Biochemist: The target is a YraN family protein from an unclassified Rhizobium.

Target sequence: MTAPSRDRRRAFFRGHVAEHIAAFYLIAKGYRIMAMRYKTRSGEIDIIARKKDLAVFIEVKARASIEDGLNAVTAETQERIRRASDIWISRRPHPVDLGMRYDVLVVRPWRWPAHFISYF

Starting binder: MKFGLKVNLKELLIYAIAFYQMMRAGGRNTYRPSSSSGSRRYYEDDDEDDEEILRRMERVLEELLEEYLSQ

Predicted complex (target, then binder):
């Protein structure tokens, strides 16, 4: 092991703290959390939430700035989320009744989370 | 509505309370990209009133705390 302890942001940026903060914030905004860290062979999704008839697939980015968070959502990440969301949707009882939306939620230390709807 | 990870309820409470206190102490600055000539638009969702969001967070925290203390 060659990773020395240097992290000034230990608790916030590891142990999935940012993802739990994101889920808590989404619950406060009226979303129901359907899954966290939903993994498939084709990809993974940080948070799957629902609001009315809308299924929302959220990528959570823990960064010091919004621009860094948004820029970190690559085309490859977007494709993996879409693939995993297709699998998740297919397992719903009535999938044709759900809309699909892909959001990014940037979590920063000492700041309100920034929620970007329909980011991709 | 099951999370895939087991999370210690005490640890969740500590993070959630700290986060709530931070949000309550500071105001929210809605992101405003430099749009003088930007070609890409993204919309931060701000449909909900900040005060209502904080009220809902307080209720959730109270429920979590009551559940923790009842163990």
């Amino acid at each position: 092991m060659t990773a020395p302890s240097r992290d000034r942001r230990r608790a916030f940026f590891r142990g999935h703290v940012a993802e739990h903060i994101a889920a808590f914030y989404l619950i406060a905004k009226g979303y129901r959390i359907m899954a966290m860290r939903y993994k498939t062979r084709s990809g993974e999704i940080d948070i799957i939430a629902r609001k009315k008839d809308l299924a929302v697939f959220i990528e959570v980015k823990a960064r010091a700035s919004i621009e860094d968070g948004l820029n970190a959502v690559t085309a490859e990440t977007q494709e993996r989320i879409r693939r995993a969301s297709d699998i998740w949707i297919s397992r719903r009882p009535h999938p044709v009744d759900l809309g699909m939306r892909y959001d990014v939620l940037v979590v920063r230390p000492w700041r309100w989370p920034a929620h970007f709807i329909s980011y991709f | 509505m099951k999370f895939g990870l087991k999370v210690n309820l005490k640890e969740l409470l500590i993070y959630a309370i700290a986060f709530y206190q931070m949000m309550r102490a500071g105001g929210r600055n809605t992101y405003r990209p430099s749009s003088s000539s930007g070609s890409r638009r993204y919309y931060e969702d701000d449909d909900e009133d900040d005060e209502e969001i904080l009220r809902r967070m307080e209720r959730v925290l109270e429920e979590l705390l009551e559940e923790y203390l009842s163990q």

Structural biologist: All structures and binding effects here are computed, and none has been measured.

Biochemist: What do the binder mutations L5T and F19L do to affinity?

Structural biologist: They are predicted to leave it about the same. Binder position 5, in a loop, has no steady target contact with either residue. In the first helix, Leu19 keeps the phenylalanine's contacts with target Ile21 and Pro113 and adds Phe24, so an aliphatic side chain seems adequate there. The starting design remains our template.

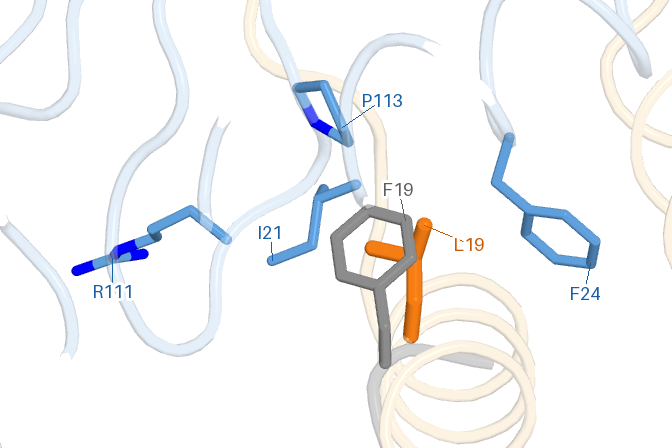
F19L beside target Ile21, Phe24 and Pro113, with the old side chain gray, the new one orange and target residues blue. In every panel, a dashed line is a polar contact in that particular model; the text follows the consensus of the predictions, so the two can differ.

Biochemist: Which way do Y42L and Y43R shift affinity?

Structural biologist: Probably neither way. In the binder's long loop, Leu42 lies against target Leu70, Phe116 and Tyr119, as the tyrosine does. Tyr43 only grazes target Phe116, whereas Arg43 rests on Ile117 and forms a backbone hydrogen bond with it. Binder Glu44, meanwhile, loses target Ala114. We keep the template.

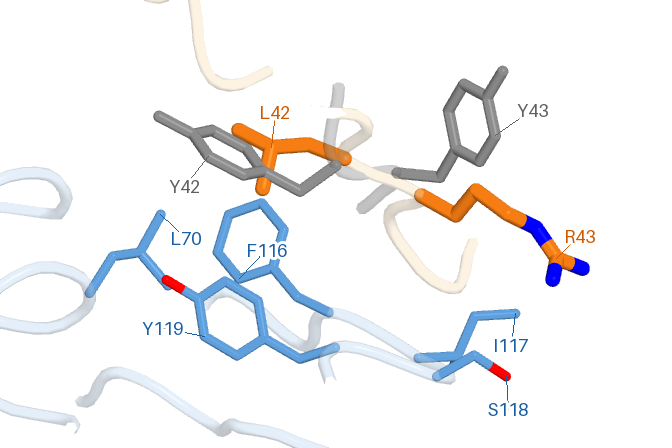
Y42L and Y43R with target Leu70, Phe116, Ile117 and Tyr119.

Biochemist: Is a variant with M22L and L61F likely to gain or lose affinity?

Structural biologist: Likely to lose a great deal, so it is dropped. In the template, Met22 meets target Trp110, and Leu61, in the second helix, meets target Phe24. The variant has no reliable pose. Both replacements are hydrophobic, so shape may be the trouble, but I can't say at which position.

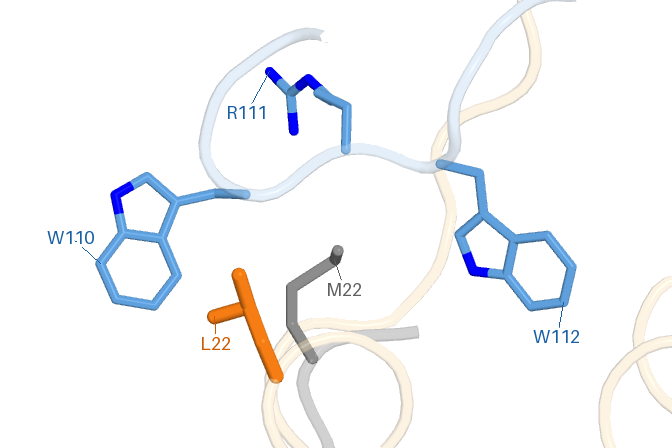
M22L near target Trp110, Arg111 and Trp112.

Biochemist: Are Y43K and L61Y a help, a hindrance or neither?

Structural biologist: Neither, by prediction. Lys43 just brushes target His115 instead of Phe116, while Tyr61 keeps the contact with target Phe24. The binder shifts, and its Met23 loses a hydrogen bond to target Trp112. Position 61 can apparently hold a ring, which casts some suspicion on M22L in the previous step. The template stands.

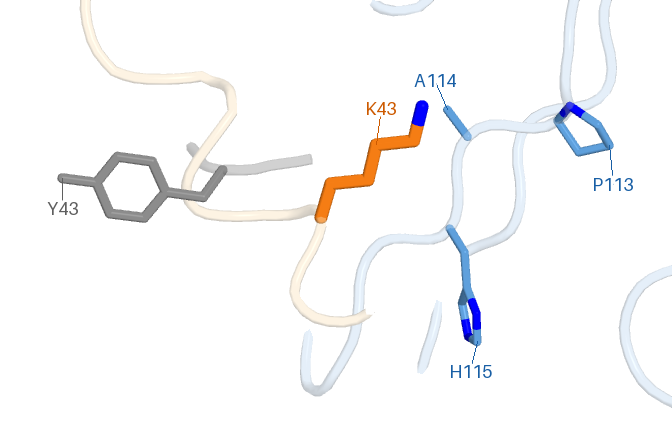
Y43K near target Pro113, Ala114 and His115, with the old binder laid onto the new pose.

Biochemist: Will Y42I with M57K bind worse?

Structural biologist: Yes, far worse in the prediction, and we discard it. No trustworthy pose emerges. Tyr42 normally covers target Leu70, Phe116 and Tyr119, and Met57, in the second helix, lies on target Phe24 and Ala28. Since leucine is tolerated at 42, I suspect the charge introduced at a greasy contact, though the isoleucine could contribute.

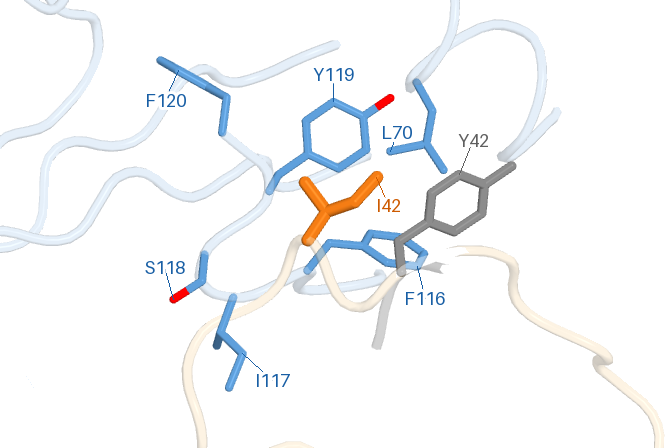
Y42I near target Leu70, Phe116 and Tyr119, with the variant laid onto the earlier design's pose.

Biochemist: What happens to affinity with F19L and E48D?

Structural biologist: Predicted affinity barely moves, so the template stays. Leu19 again sits among target Ile21, Phe24 and Pro113. Shortening the loop's Glu48 to aspartate removes a salt bridge with target Lys51 and leaves only a glancing contact with Lys29. That bridge looks dispensable.

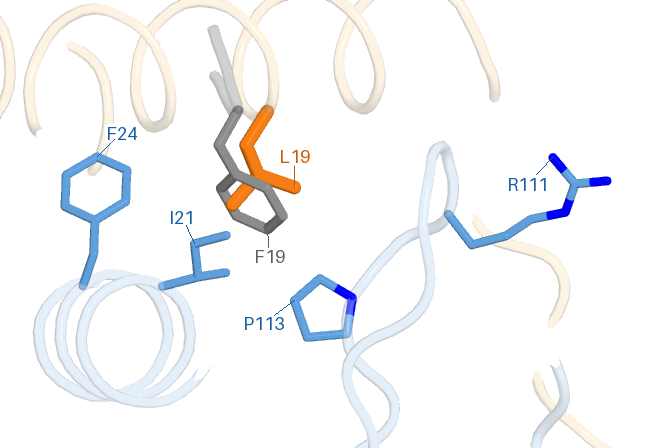
F19L with target Ile21, Phe24, Arg111 and Pro113.

Biochemist: Predict the direction for Y43R with E44L.

Structural biologist: Upward; affinity likely rises, and this becomes the template. Arg43 again makes the backbone hydrogen bond to target Ile117 that Tyr43 lacks. Leu44 inherits the glutamate's contacts with target Ala114 and Phe116, nonpolar neighbors that should suit it better. Y43R gives no net gain alongside Y42L, so Leu44 may matter, but it is never tested alone. The pose also moves, bringing binder Val7 onto target Met36.

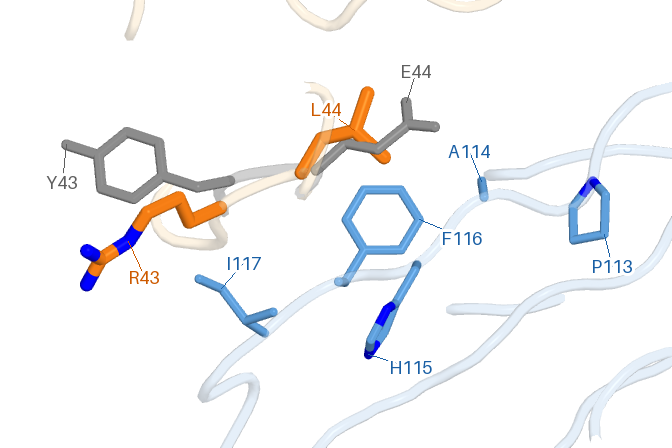
E44L and Y43R along target Ala114, His115, Phe116 and Ile117.

Biochemist: Should F19Y and A25L gain or lose affinity?

Structural biologist: They are expected to lose it, and neither is kept. Tyr19 holds on to target Ile21 and Pro113 and hydrogen-bonds to the Arg111 backbone, but gives up the Phe24 contact that Phe19 has in this template. Binder position 25 has no steady contact before or after. Perhaps accommodating the hydroxyl drives the accompanying shift in pose, which takes binder Val7 off target Met36.

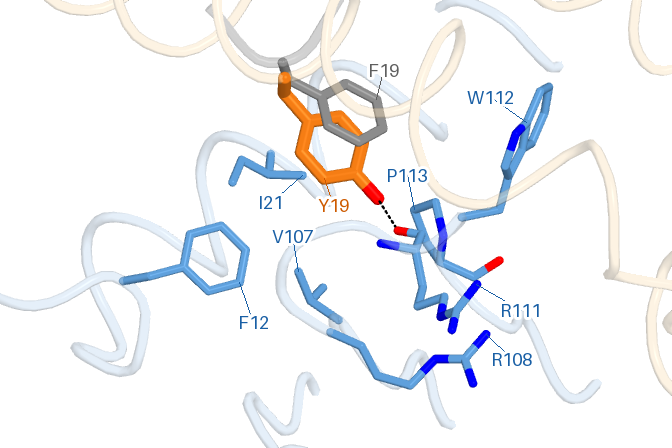
F19Y among target Ile21, Arg111, Trp112 and Pro113.

Biochemist: What is your verdict on N8D and A16G?

Structural biologist: A predicted help, and both carry forward. Loop position 8 has no steady target contact either way. In the first helix, Ala16 rests on target Phe24, which Gly16 hardly reaches. Elsewhere, binder Leu64 gains contact with Phe24, and binder Glu11 replaces Tyr15 in hydrogen-bonding to target His16. Removing the methyl might let the helices settle differently, but the mutated residues' own contacts don't explain the gain.

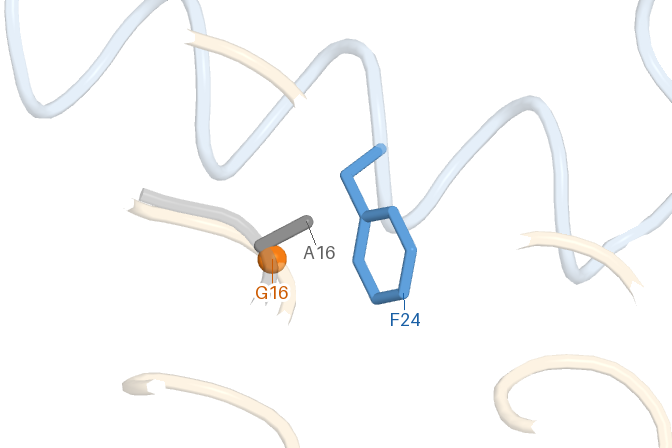
A16G next to target Phe24.

Biochemist: Does D8Q with G27I bind worse?

Structural biologist: No, about equally in the model. Gln8 reaches target His20 with a hydrogen bond that Asp8 lacks. In the long loop, however, Gly27's backbone hydrogen bond to target Trp112 disappears, and Ile27 only skims that residue. The two changes may cancel. We keep the template.

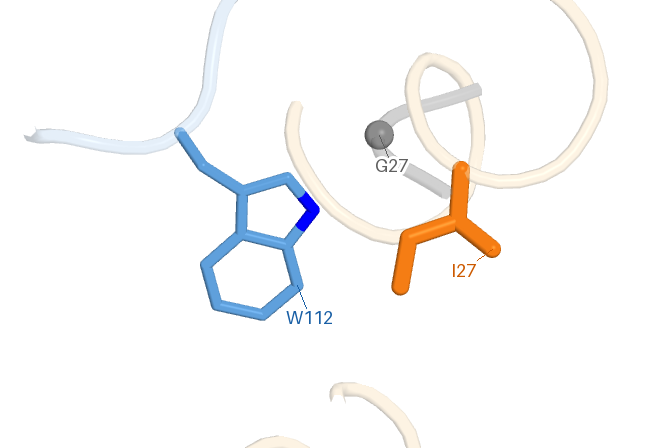
G27I beside target Trp112.

Biochemist: What do L5I and M57R do to affinity?

Structural biologist: They reduce it sharply in the prediction, and are dropped. The variant finds no convincing pose. Leu5 is only in light contact with target Ile33 and Met34, whereas Met57 now nestles against target Phe24, Tyr25 and Trp112. As with lysine, a charge at 57 plausibly disrupts this aromatic patch, although neither mutation at 57 is isolated.

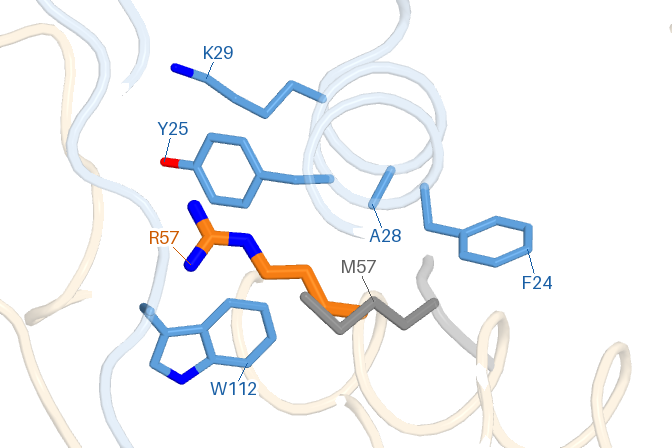
M57R among target Phe24, Tyr25, Ala28 and Trp112.

Biochemist: In which direction do Y42R and R43T move affinity?

Structural biologist: Neither; it is likely unchanged, and so is the template. Arg42 gives up the tyrosine's contacts with target Leu70, Phe116 and Tyr119, suggesting that they contribute little. Thr43 preserves the hydrogen bond to target Ile117, which joins backbone atoms and so needn't depend on arginine.

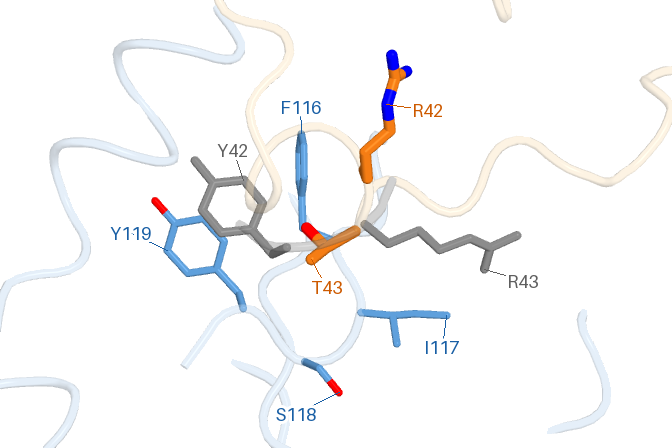
Y42R and R43T near target Phe116, Ile117 and Tyr119, with the old binder laid onto the new pose.

Biochemist: Assess L54N with R56M: gain or loss?

Structural biologist: A large predicted loss, so we pass over it. Both sit in the second helix, where Leu54 leans on target Trp112 and Arg56 hydrogen-bonds to the backbone of target Ala28. The variant can't be placed with confidence. Asparagine offers the tryptophan little nonpolar surface, and methionine's side chain cannot donate that hydrogen bond; either could be responsible.

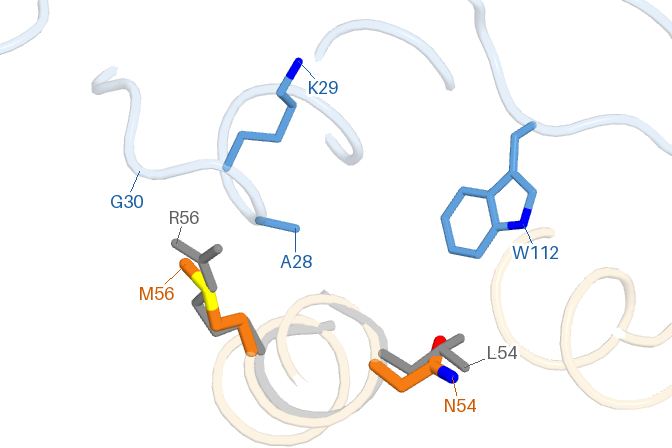
R56M and L54N near target Ala28, Lys29 and Trp112.

Biochemist: Do K6N and P33A help or hinder?

Structural biologist: They are predicted to help, giving a new template. Lys6 has no steady contact, but Asn6 hydrogen-bonds to the backbone of target Met36 and Arg37. Binder Gly4 and Leu5 now pair backbone to backbone with target Ile33 and Met34, and binder Met1 meets target Ile27. The short amide seems to fasten the binder's N-terminus along a target strand. Loop position 33 of the binder has no steady contact in either form, though an indirect effect is possible.

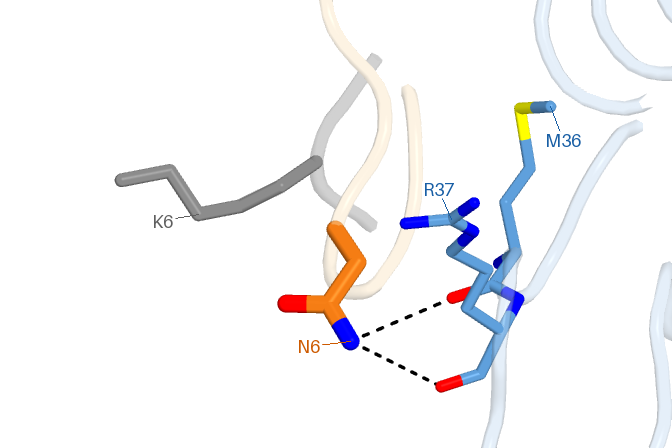
K6N alongside target Met36 and Arg37.

Biochemist: Is binding going to be worse with Y15F and R56Q?

Structural biologist: Yes, the model makes it much worse, and the template stays. Tyr15, in the first helix, lies on target Val17 and His20, and Arg56 bonds to the target's Ala28 backbone. With no dependable pose, I can't separate the lost hydroxyl from the lost guanidinium. Still, both replacements of Arg56 accompany large losses, hinting that its reach or charge matters.

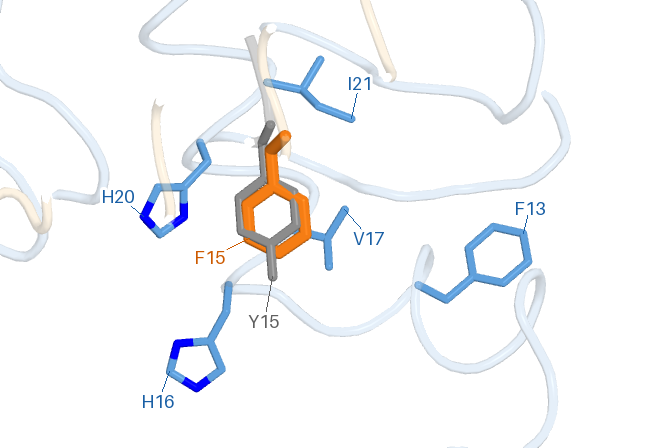
Y15F near target His16, Val17, His20 and Ile21.

Biochemist: How do Y15G and L61Y affect affinity?

Structural biologist: They lower the predicted affinity greatly, and are not kept. Gly15 loses target Val17 and scarcely contacts His20 and Ile21, while Tyr61 stays on target Phe24. Binder Glu11 also lets go of target His16. Since L61Y is tolerated in an earlier template, the likelier cause is glycine, which removes a broad ring and may loosen the helix.

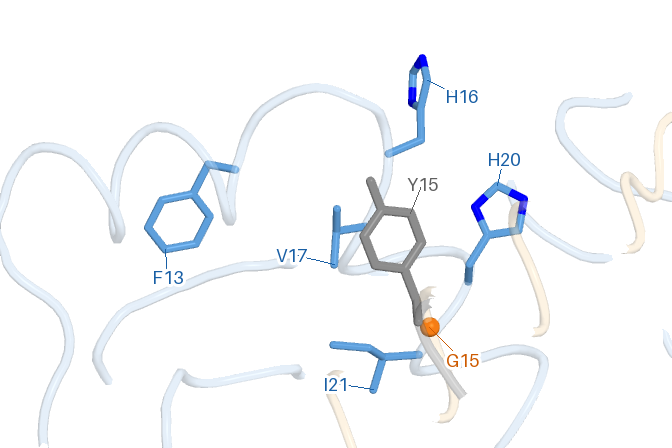
Y15G near target His16, Val17, His20 and Ile21.

Biochemist: Which way does affinity go with K2R and L12M?

Structural biologist: Downward, by prediction, so the template holds. Lys2 grazes target Arg32, while Arg2 has no steady contact. Met12, in the first helix, keeps the leucine's contacts with target Ala23 and Phe24. However, binder Gly4 and Leu5 lose their pairing with the target strand, and Met1 leaves target Ile27. That release may explain the drop, though it's unclear which mutation triggers it.

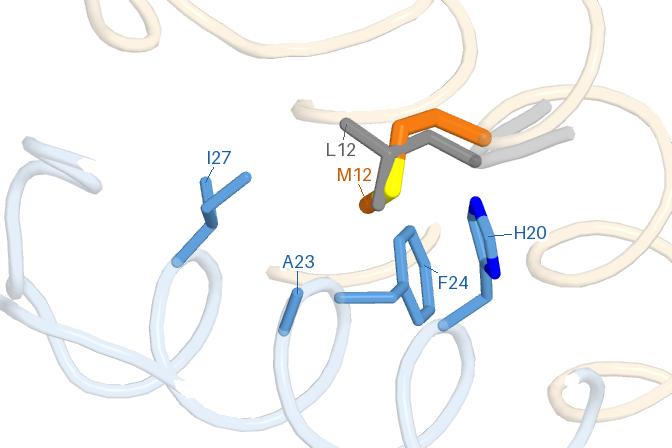
L12M with target His20, Ala23, Phe24 and Ile27.

Biochemist: Which design is best overall?

Structural biologist: The one combining K6N, N8D, A16G, P33A, Y43R and E44L. It has a confidently modeled interface and is predicted to bind far better than the start.

Final binder: MKFGLNVDLKELLIYGIAFYQMMRAGGRNTYRASSSSGSRRYRLDDDEDDEEILRRMERVLEELLEEYLSQ

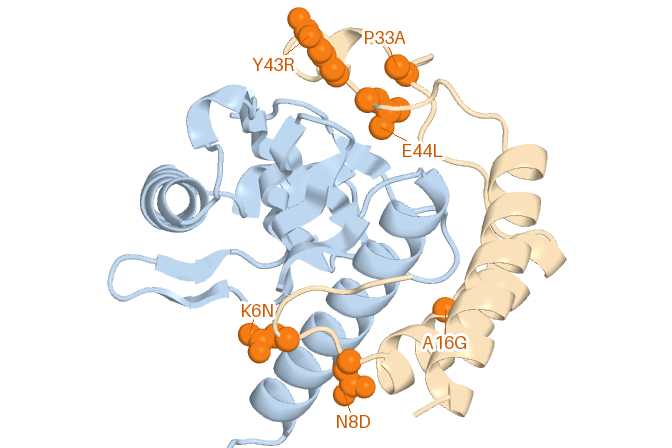
The final complex, with the target pale blue, the binder pale orange and side chains that differ from the start as orange spheres.

Biochemist: What does this target want from a binder?

Structural biologist: The predictions favor nonpolar side chains around target Phe24 and Trp112, supplied by binder Leu12, Phe19, Leu54, Met57, Leu61 and Leu64, with Met22 on target Trp110. They also favor Tyr15 against target Val17 and His20, and Arg56 reaching the target's Ala28 backbone. Backbone pairing holds the flanks: the N-terminus, aided by Asn6, follows target Ile33 to Arg37, while binder residues 43 to 45 follow target His115 to Ile117, with Leu44 covering nonpolar surface. Binder positions 42 and 48 look more forgiving.

Because mutations come in pairs, individual blame is tentative, but the predictions argue against a positive charge at binder position 57, a polar residue at 54, tyrosine at 19, replacing Tyr15, Met22 or Arg56, and anything that frees the N-terminus from the target strand.